# Design review: a nanobody against a Butyrivibrio anti-sigma factor antagonist

The target was an anti-sigma factor antagonist from an unclassified Butyrivibrio.

Target sequence: MDFSVNKTLDGKKLTAEVIGSLNTNTSPLLLKELENALENIDELVLDLKEMPYTSSAGVRAILLMLQTMEKHGTMKLVNVNDEVKELLDTIGFLELLTVE

Starting nanobody, numbered sequentially along the chain: QVQLVESGGGLVQAGGSLRLSCAASGRGFFIAEMGWFRQAPGKERDIVAAITRVKGITYYADSVKGRFTISRDNAKNTVYLQMNSLKPEDTAVYYCNARSINLNTLGISESWGQGTQVTVSS

Nothing was measured in a lab, and every structure and outcome here was a computational prediction.

## 1. F30T

For the F30T variant, predicted affinity fell sharply relative to the starting design, which remained the running best. Phe30, in the binder's CDR1, had rested against Leu66, Gln67 and Glu70 on a target helix. The threonine variant could not be placed reliably on the target, possibly because a small polar side chain covers much less of that surface than a ring.

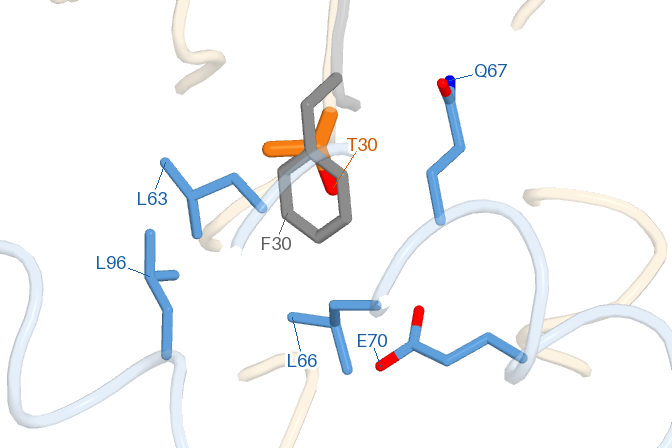
F30T, with the old side chain in gray, the new one in orange and target residues, including Leu66, Gln67 and Glu70, in blue. Here and below, any dashes link polar atoms that lie close in one sampled model; the text goes by what most predictions agree on, which may be fewer bonds.

## 2. F30I

With F30I, the binder was predicted to bind less tightly than the running best. Again no dependable pose emerged. Isoleucine kept the position nonpolar and cost less than threonine, which suggested that hydrophobicity helped but could not replace the reach and flat face of phenylalanine.

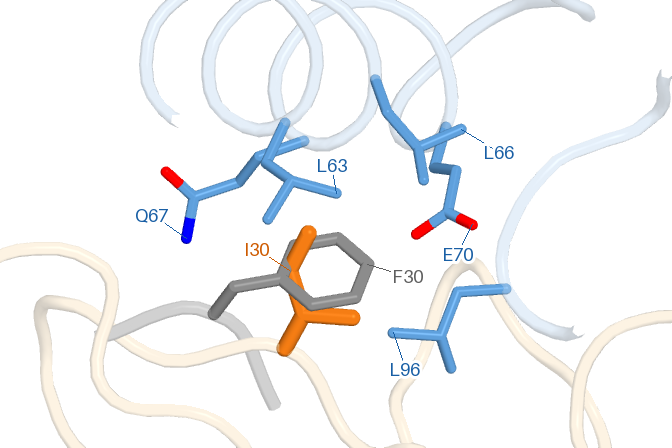
F30I beside target Leu63, Leu66, Gln67 and Glu70.

## 3. L106V

Once L106V was introduced, modelled binding became far looser. Leu106, in the binder's CDR3, had nestled among target Ser56, Val59, Arg60 and Phe93. Valine is shorter by a carbon and may have left that site underfilled, although its pose was too uncertain to show this.

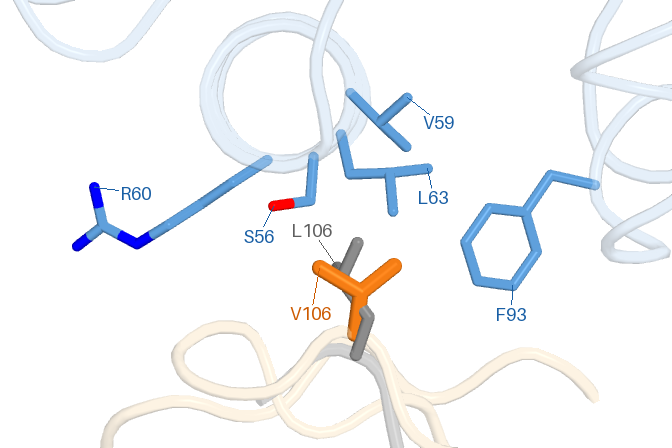
L106V among target Ser56, Val59, Arg60 and Phe93.

## 4. L103I/L106P

Judged against the running best, L103I/L106P conferred greatly diminished predicted binding. It replaced both the binder leucine lying against target Leu63 and the one beside target Phe93, and gave no trustworthy pose. Proline could have distorted CDR3, but the two mutations' effects could not be separated.

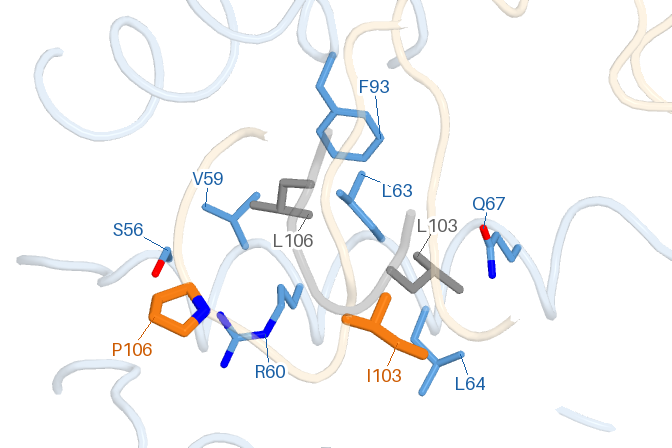
L103I/L106P near target Val59, Arg60, Leu63 and Phe93.

## 5. K55R/L103T

K55R/L103T made for a worse predicted binder. Lys55, in the binder's CDR2, had hydrogen-bonded to the backbone of target Glu95, while binder Leu103 had covered target Leu63. Arginine preserved the charge, whereas threonine gave up nonpolar surface. With both changed and the pose unsettled, neither could be assigned the loss.

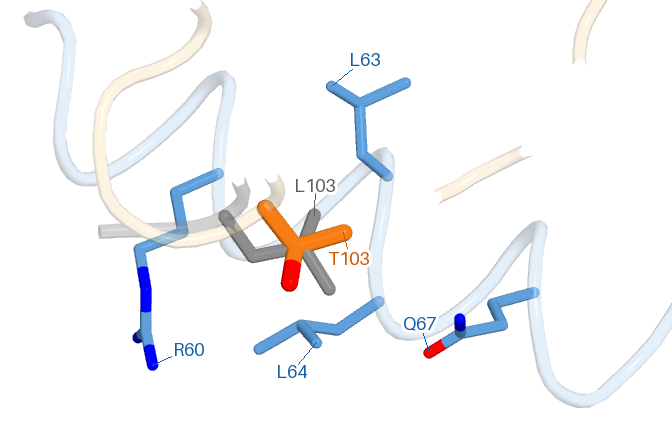
L103T facing target Arg60, Leu63, Leu64 and Gln67.

## 6. L103M/L106N

For the L103M/L106N variant, computed affinity dropped steeply, leaving the starting design as the running best. The complex could not be modelled with confidence. Asparagine's polar amide was plausibly a poor match for target Val59 and Phe93, though the methionine may also have contributed.

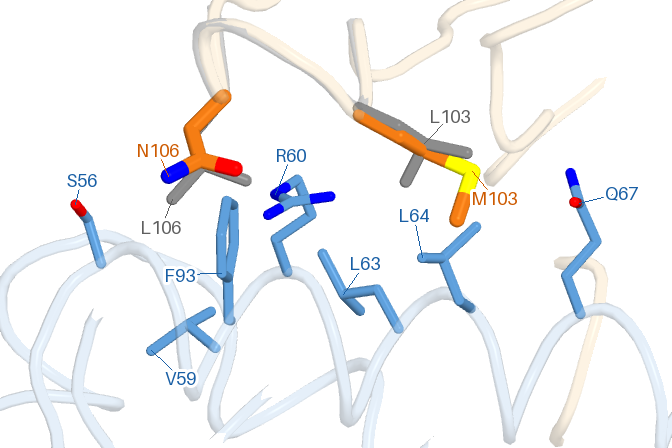
L103M/L106N laid onto the earlier design's pose, near target Val59, Arg60, Leu63 and Phe93.

## 7. K55H/I108Y

With K55H/I108Y, the binder was predicted to bind far more tightly, and both mutations were carried forward in the new running best. Binder His55 hydrogen-bonded to target Thr98, replacing the lysine's bond to the Glu95 backbone. In CDR3, Ile108 had made no consistent contact, but Tyr108 lay against target Phe93 and hydrogen-bonded to the backbone of target Gly92. Binder Ala32 lost its contact with target Leu96.

Tyrosine seemed well suited to this spot, offering a ring to an aromatic neighbour and a hydroxyl to a loop backbone. The gain, however, belonged to the pair, since neither mutation was made alone.

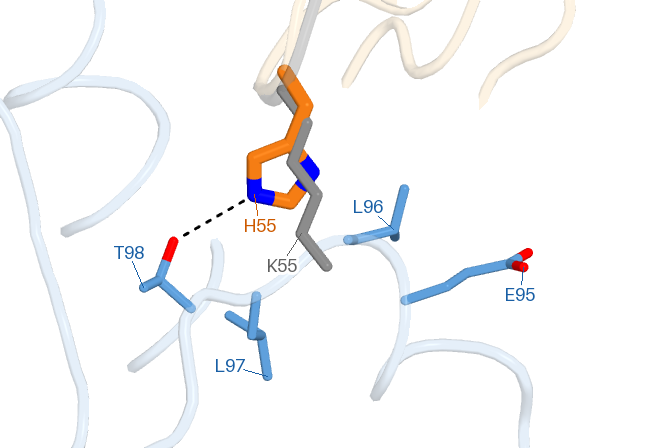
K55H beside target Glu95, Leu96, Leu97 and Thr98.

## 8. R53I

Once R53I was added, modelled binding tightened further, and this design became the running best. Binder residue 53, in CDR2, only grazed target Glu70 before and after, so the starting design's salt bridge there had already gone. The new contacts arose in the binder's framework: Asn74 formed backbone-mediated hydrogen bonds with target Glu70 and Lys71, and Asn77 also bonded to that lysine. Removing the long arginine may have let the framework settle against the helix.

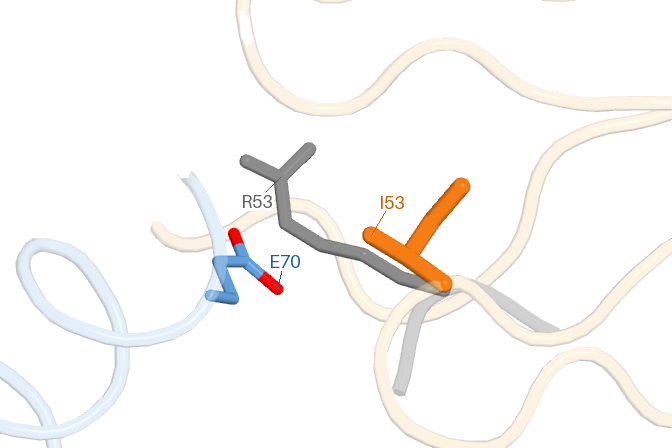
R53I next to target Glu70.

## 9. F30I

Judged against the new running best, F30I conferred much weaker predicted binding. Binder Phe30 had contacted target Leu66 and Gln67, whereas Ile30 met Leu63 and Gln67. Binder Ile101 also lost its contact with target Leu63. The branched side chain apparently fell short of target Leu66 and disturbed the neighbouring CDR3 packing.

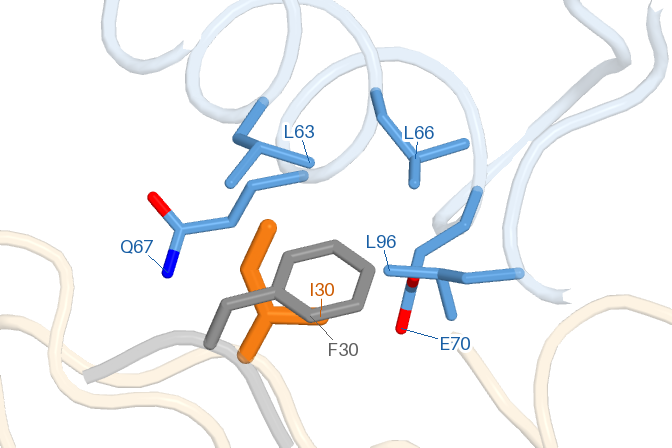
F30I with target Leu63, Leu66, Gln67 and Leu96.

## 10. F30V/V54I

F30V/V54I made for a poorer binder in the prediction. Binder Val30 repeated the isoleucine pattern, trading target Leu66 for Leu63 while binder Ile101 lost Leu63. In CDR2, Ile54 kept the valine's contact with target Leu66 and added Glu70. The recurring pattern pointed toward position 30, but the effect of V54I alone remained unknown.

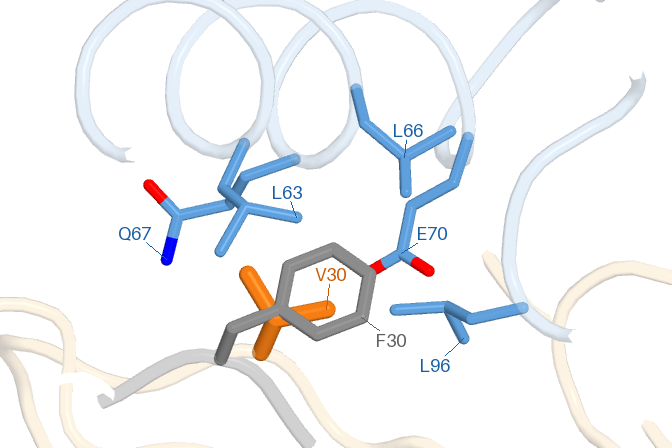
F30V near target Leu63, Leu66, Gln67 and Glu70.

## 11. H55K/Y108I

For the H55K/Y108I variant, predicted affinity fell relative to the running best. This reversed design 7 while retaining binder Ile53. Binder Lys55 bonded to the backbones of target Glu95 and Leu97 instead of to Thr98, and binder Ile108 gave up the contacts with target Gly92 and Phe93. The result supported the histidine and tyrosine pair again without dividing the credit.

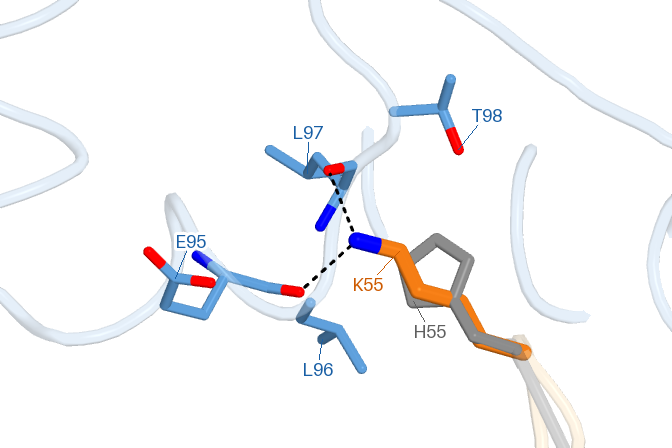
H55K alongside target Glu95, Leu97 and Thr98.

## 12. L106D

With L106D, the binder was expected to bind far less tightly. Binder Asp106 formed a salt bridge with target Arg60 but lost the leucine's contacts with Ser56, Val59 and Phe93. Elsewhere, binder Ile101 lost target Leu63 and binder Asn74 lost its bond to target Lys71, while binder Val54 gained target Glu70. The charge pair apparently could not repay the lost packing and the cost of drawing a carboxylate out of water.

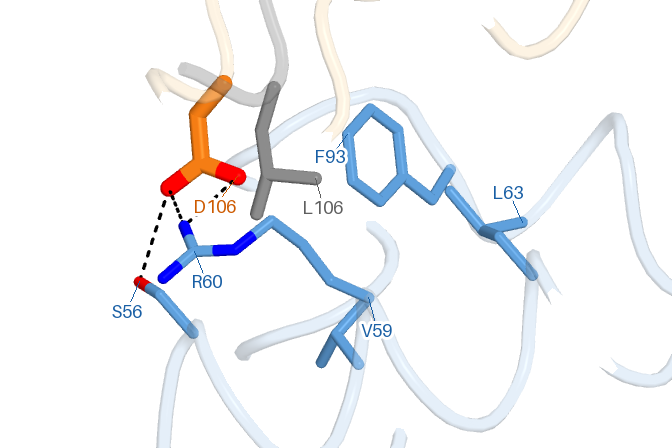
L106D among target Ser56, Val59, Arg60 and Phe93.

## 13. F30Y/L103F

Once F30Y/L103F was introduced, computed binding loosened greatly. Both new side chains gained contacts: binder Tyr30 touched and hydrogen-bonded to target Glu70, and binder Phe103 extended to target Leu64 and Gln67. However, binder Ile101 came away from target Leu63, and binder Leu106 from target Arg60. The added bulk may have displaced CDR3 packing worth more than the new contacts, though either mutation could have been responsible.

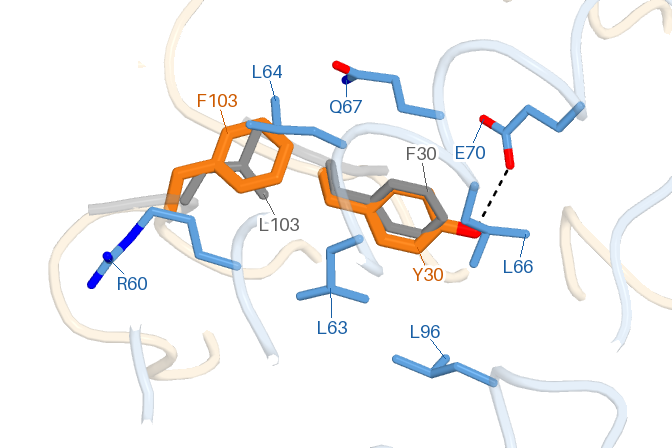
F30Y/L103F along target Arg60, Leu63, Leu64, Gln67 and Glu70.

## 14. L103A

Judged against the running best, L103A sharply diminished predicted binding. Binder Leu103 had leaned on target Leu63 and used its own backbone to hydrogen-bond to target Arg60. Alanine lost both interactions and only brushed the arginine. This single mutation suggested that the leucine both supplied nonpolar contact and held the loop backbone in position.

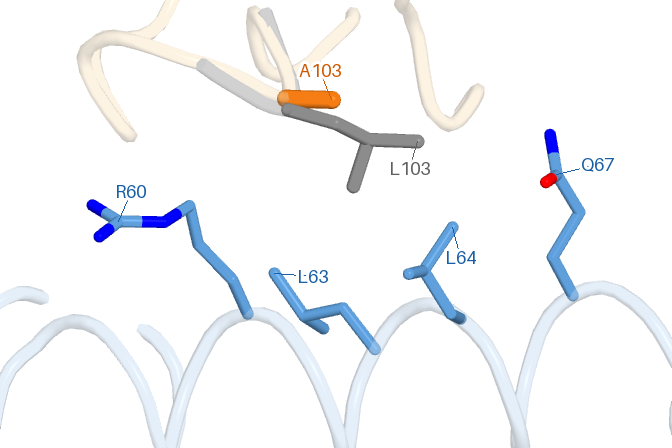
L103A opposite target Arg60, Leu63 and Leu64.

## 15. V54W/L106V

V54W/L106V made for a much worse predicted binder, with no reliable pose. Tryptophan may have been too large where binder Val54 had met target Leu66. L106V had already been very costly alone in the starting design, however, so this result said little about tryptophan itself.

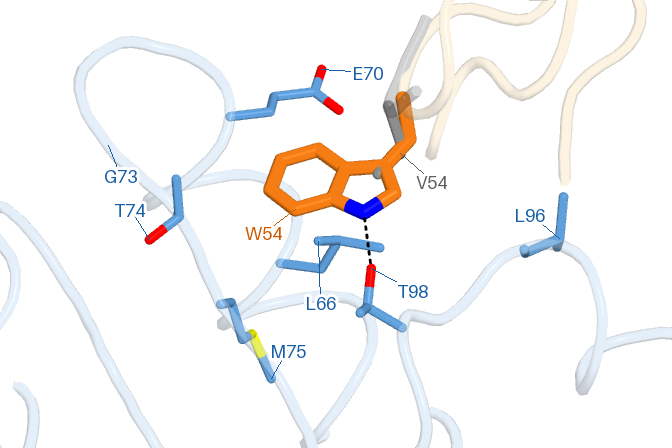
V54W near target Leu66, Glu70, Met75 and Leu96.

## 16. H55F

For the H55F variant, modelled affinity declined. Binder Phe55 settled against target Leu96 and Leu97 but could not make the histidine's hydrogen bond to target Thr98. An aromatic ring alone therefore seemed insufficient, with the polar interaction probably worth more than the added nonpolar contact.

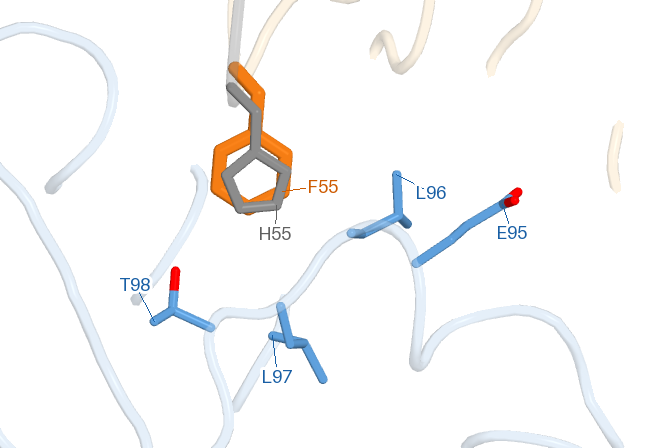
H55F beside target Leu96, Leu97 and Thr98.

## 17. F29I/L103V

With F29I/L103V, the binder was predicted to hold the target less tightly. Binder residue 29, in CDR1, kept its backbone hydrogen bond to target Gln67. Binder Val103 lost the bond to target Arg60 and only skimmed that residue, Leu63 and Leu64. The resemblance to L103A made the shortened side chain at 103 the likelier cause, without clearing F29I.

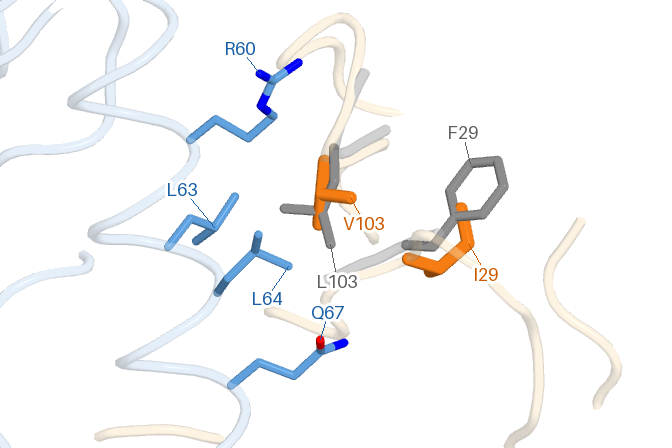
F29I/L103V near target Arg60, Leu63, Leu64 and Gln67.

## 18. F30T/L103F

Once F30T/L103F was in place, predicted binding was far looser, and the binder's placement became uncertain. F30T alone had behaved similarly in the starting design, so losing the ring against target Leu66 and Gln67 may have been enough. The share due to L103F could not be determined.

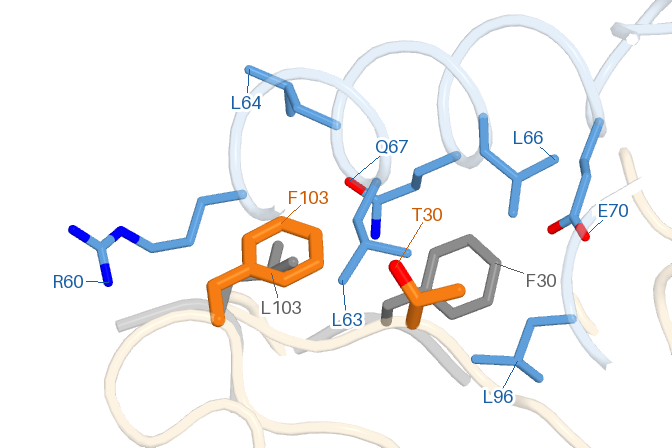
F30T/L103F along target Arg60, Leu63, Leu66 and Gln67.

## 19. L106I

Judged against the running best, L106I conferred weaker computed binding. Binder Ile106 still contacted target Arg60 and Phe93 but no longer reached Ser56 or Val59. Because the two side chains are isomers, the site appeared to select for leucine's shape as well as its size and hydrophobicity.

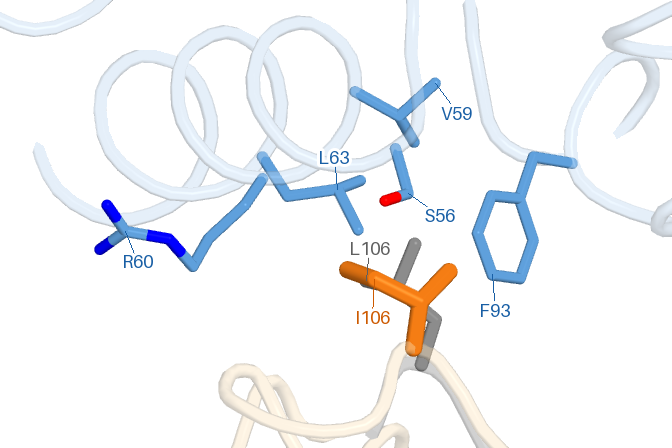
L106I among target Ser56, Val59, Arg60 and Phe93.

## What this target wants from a binder

The best design overall was design 8, which carried R53I/K55H/I108Y and was predicted to bind far better than the start, with a confidently modelled interface.

Final sequence: QVQLVESGGGLVQAGGSLRLSCAASGRGFFIAEMGWFRQAPGKERDIVAAITIVHGITYYADSVKGRFTISRDNAKNTVYLQMNSLKPEDTAVYYCNARSINLNTLGYSESWGQGTQVTVSS

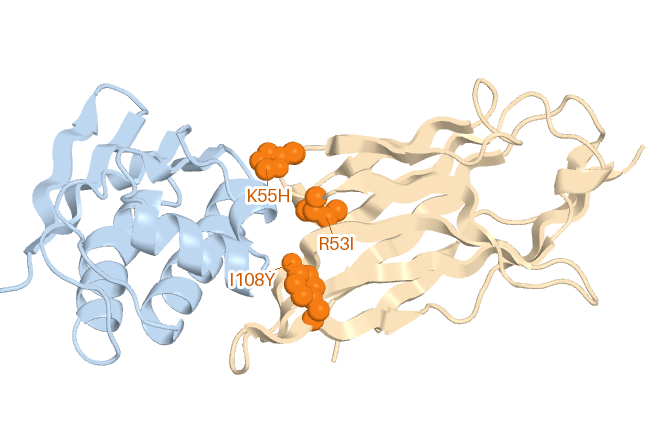
The final complex, with the target in pale blue, the binder in pale orange and the R53I/K55H/I108Y side chains as orange spheres.

The predictions favored a closely fitted nonpolar core: binder Phe30 against target Leu66 and Gln67, binder Leu103 against target Leu63, and binder Leu106 among target Ser56, Val59, Arg60 and Phe93. Every design that altered one of these three fared worse. Binder Val54 and Ile101 completed the patch, though the first was never mutated alone and the second never at all.

Around that core, the predictions favored hydrogen-bonding side chains. Binder His55 reached target Thr98, and its companion Tyr108 bonded to the target's Gly92 backbone while covering Phe93. Isoleucine was preferred to arginine at binder position 53, perhaps because it allowed framework Asn74 and Asn77 to engage the target around Glu70 and Lys71.

The predictions argued against smaller or beta-branched residues at binder positions 30, 103 and 106, against aspartate at 106 despite the nearby arginine, against phenylalanine at 55, and against enlarging 30 and 103 together. Added contacts did not improve predicted binding when they came at the expense of the existing CDR3 packing.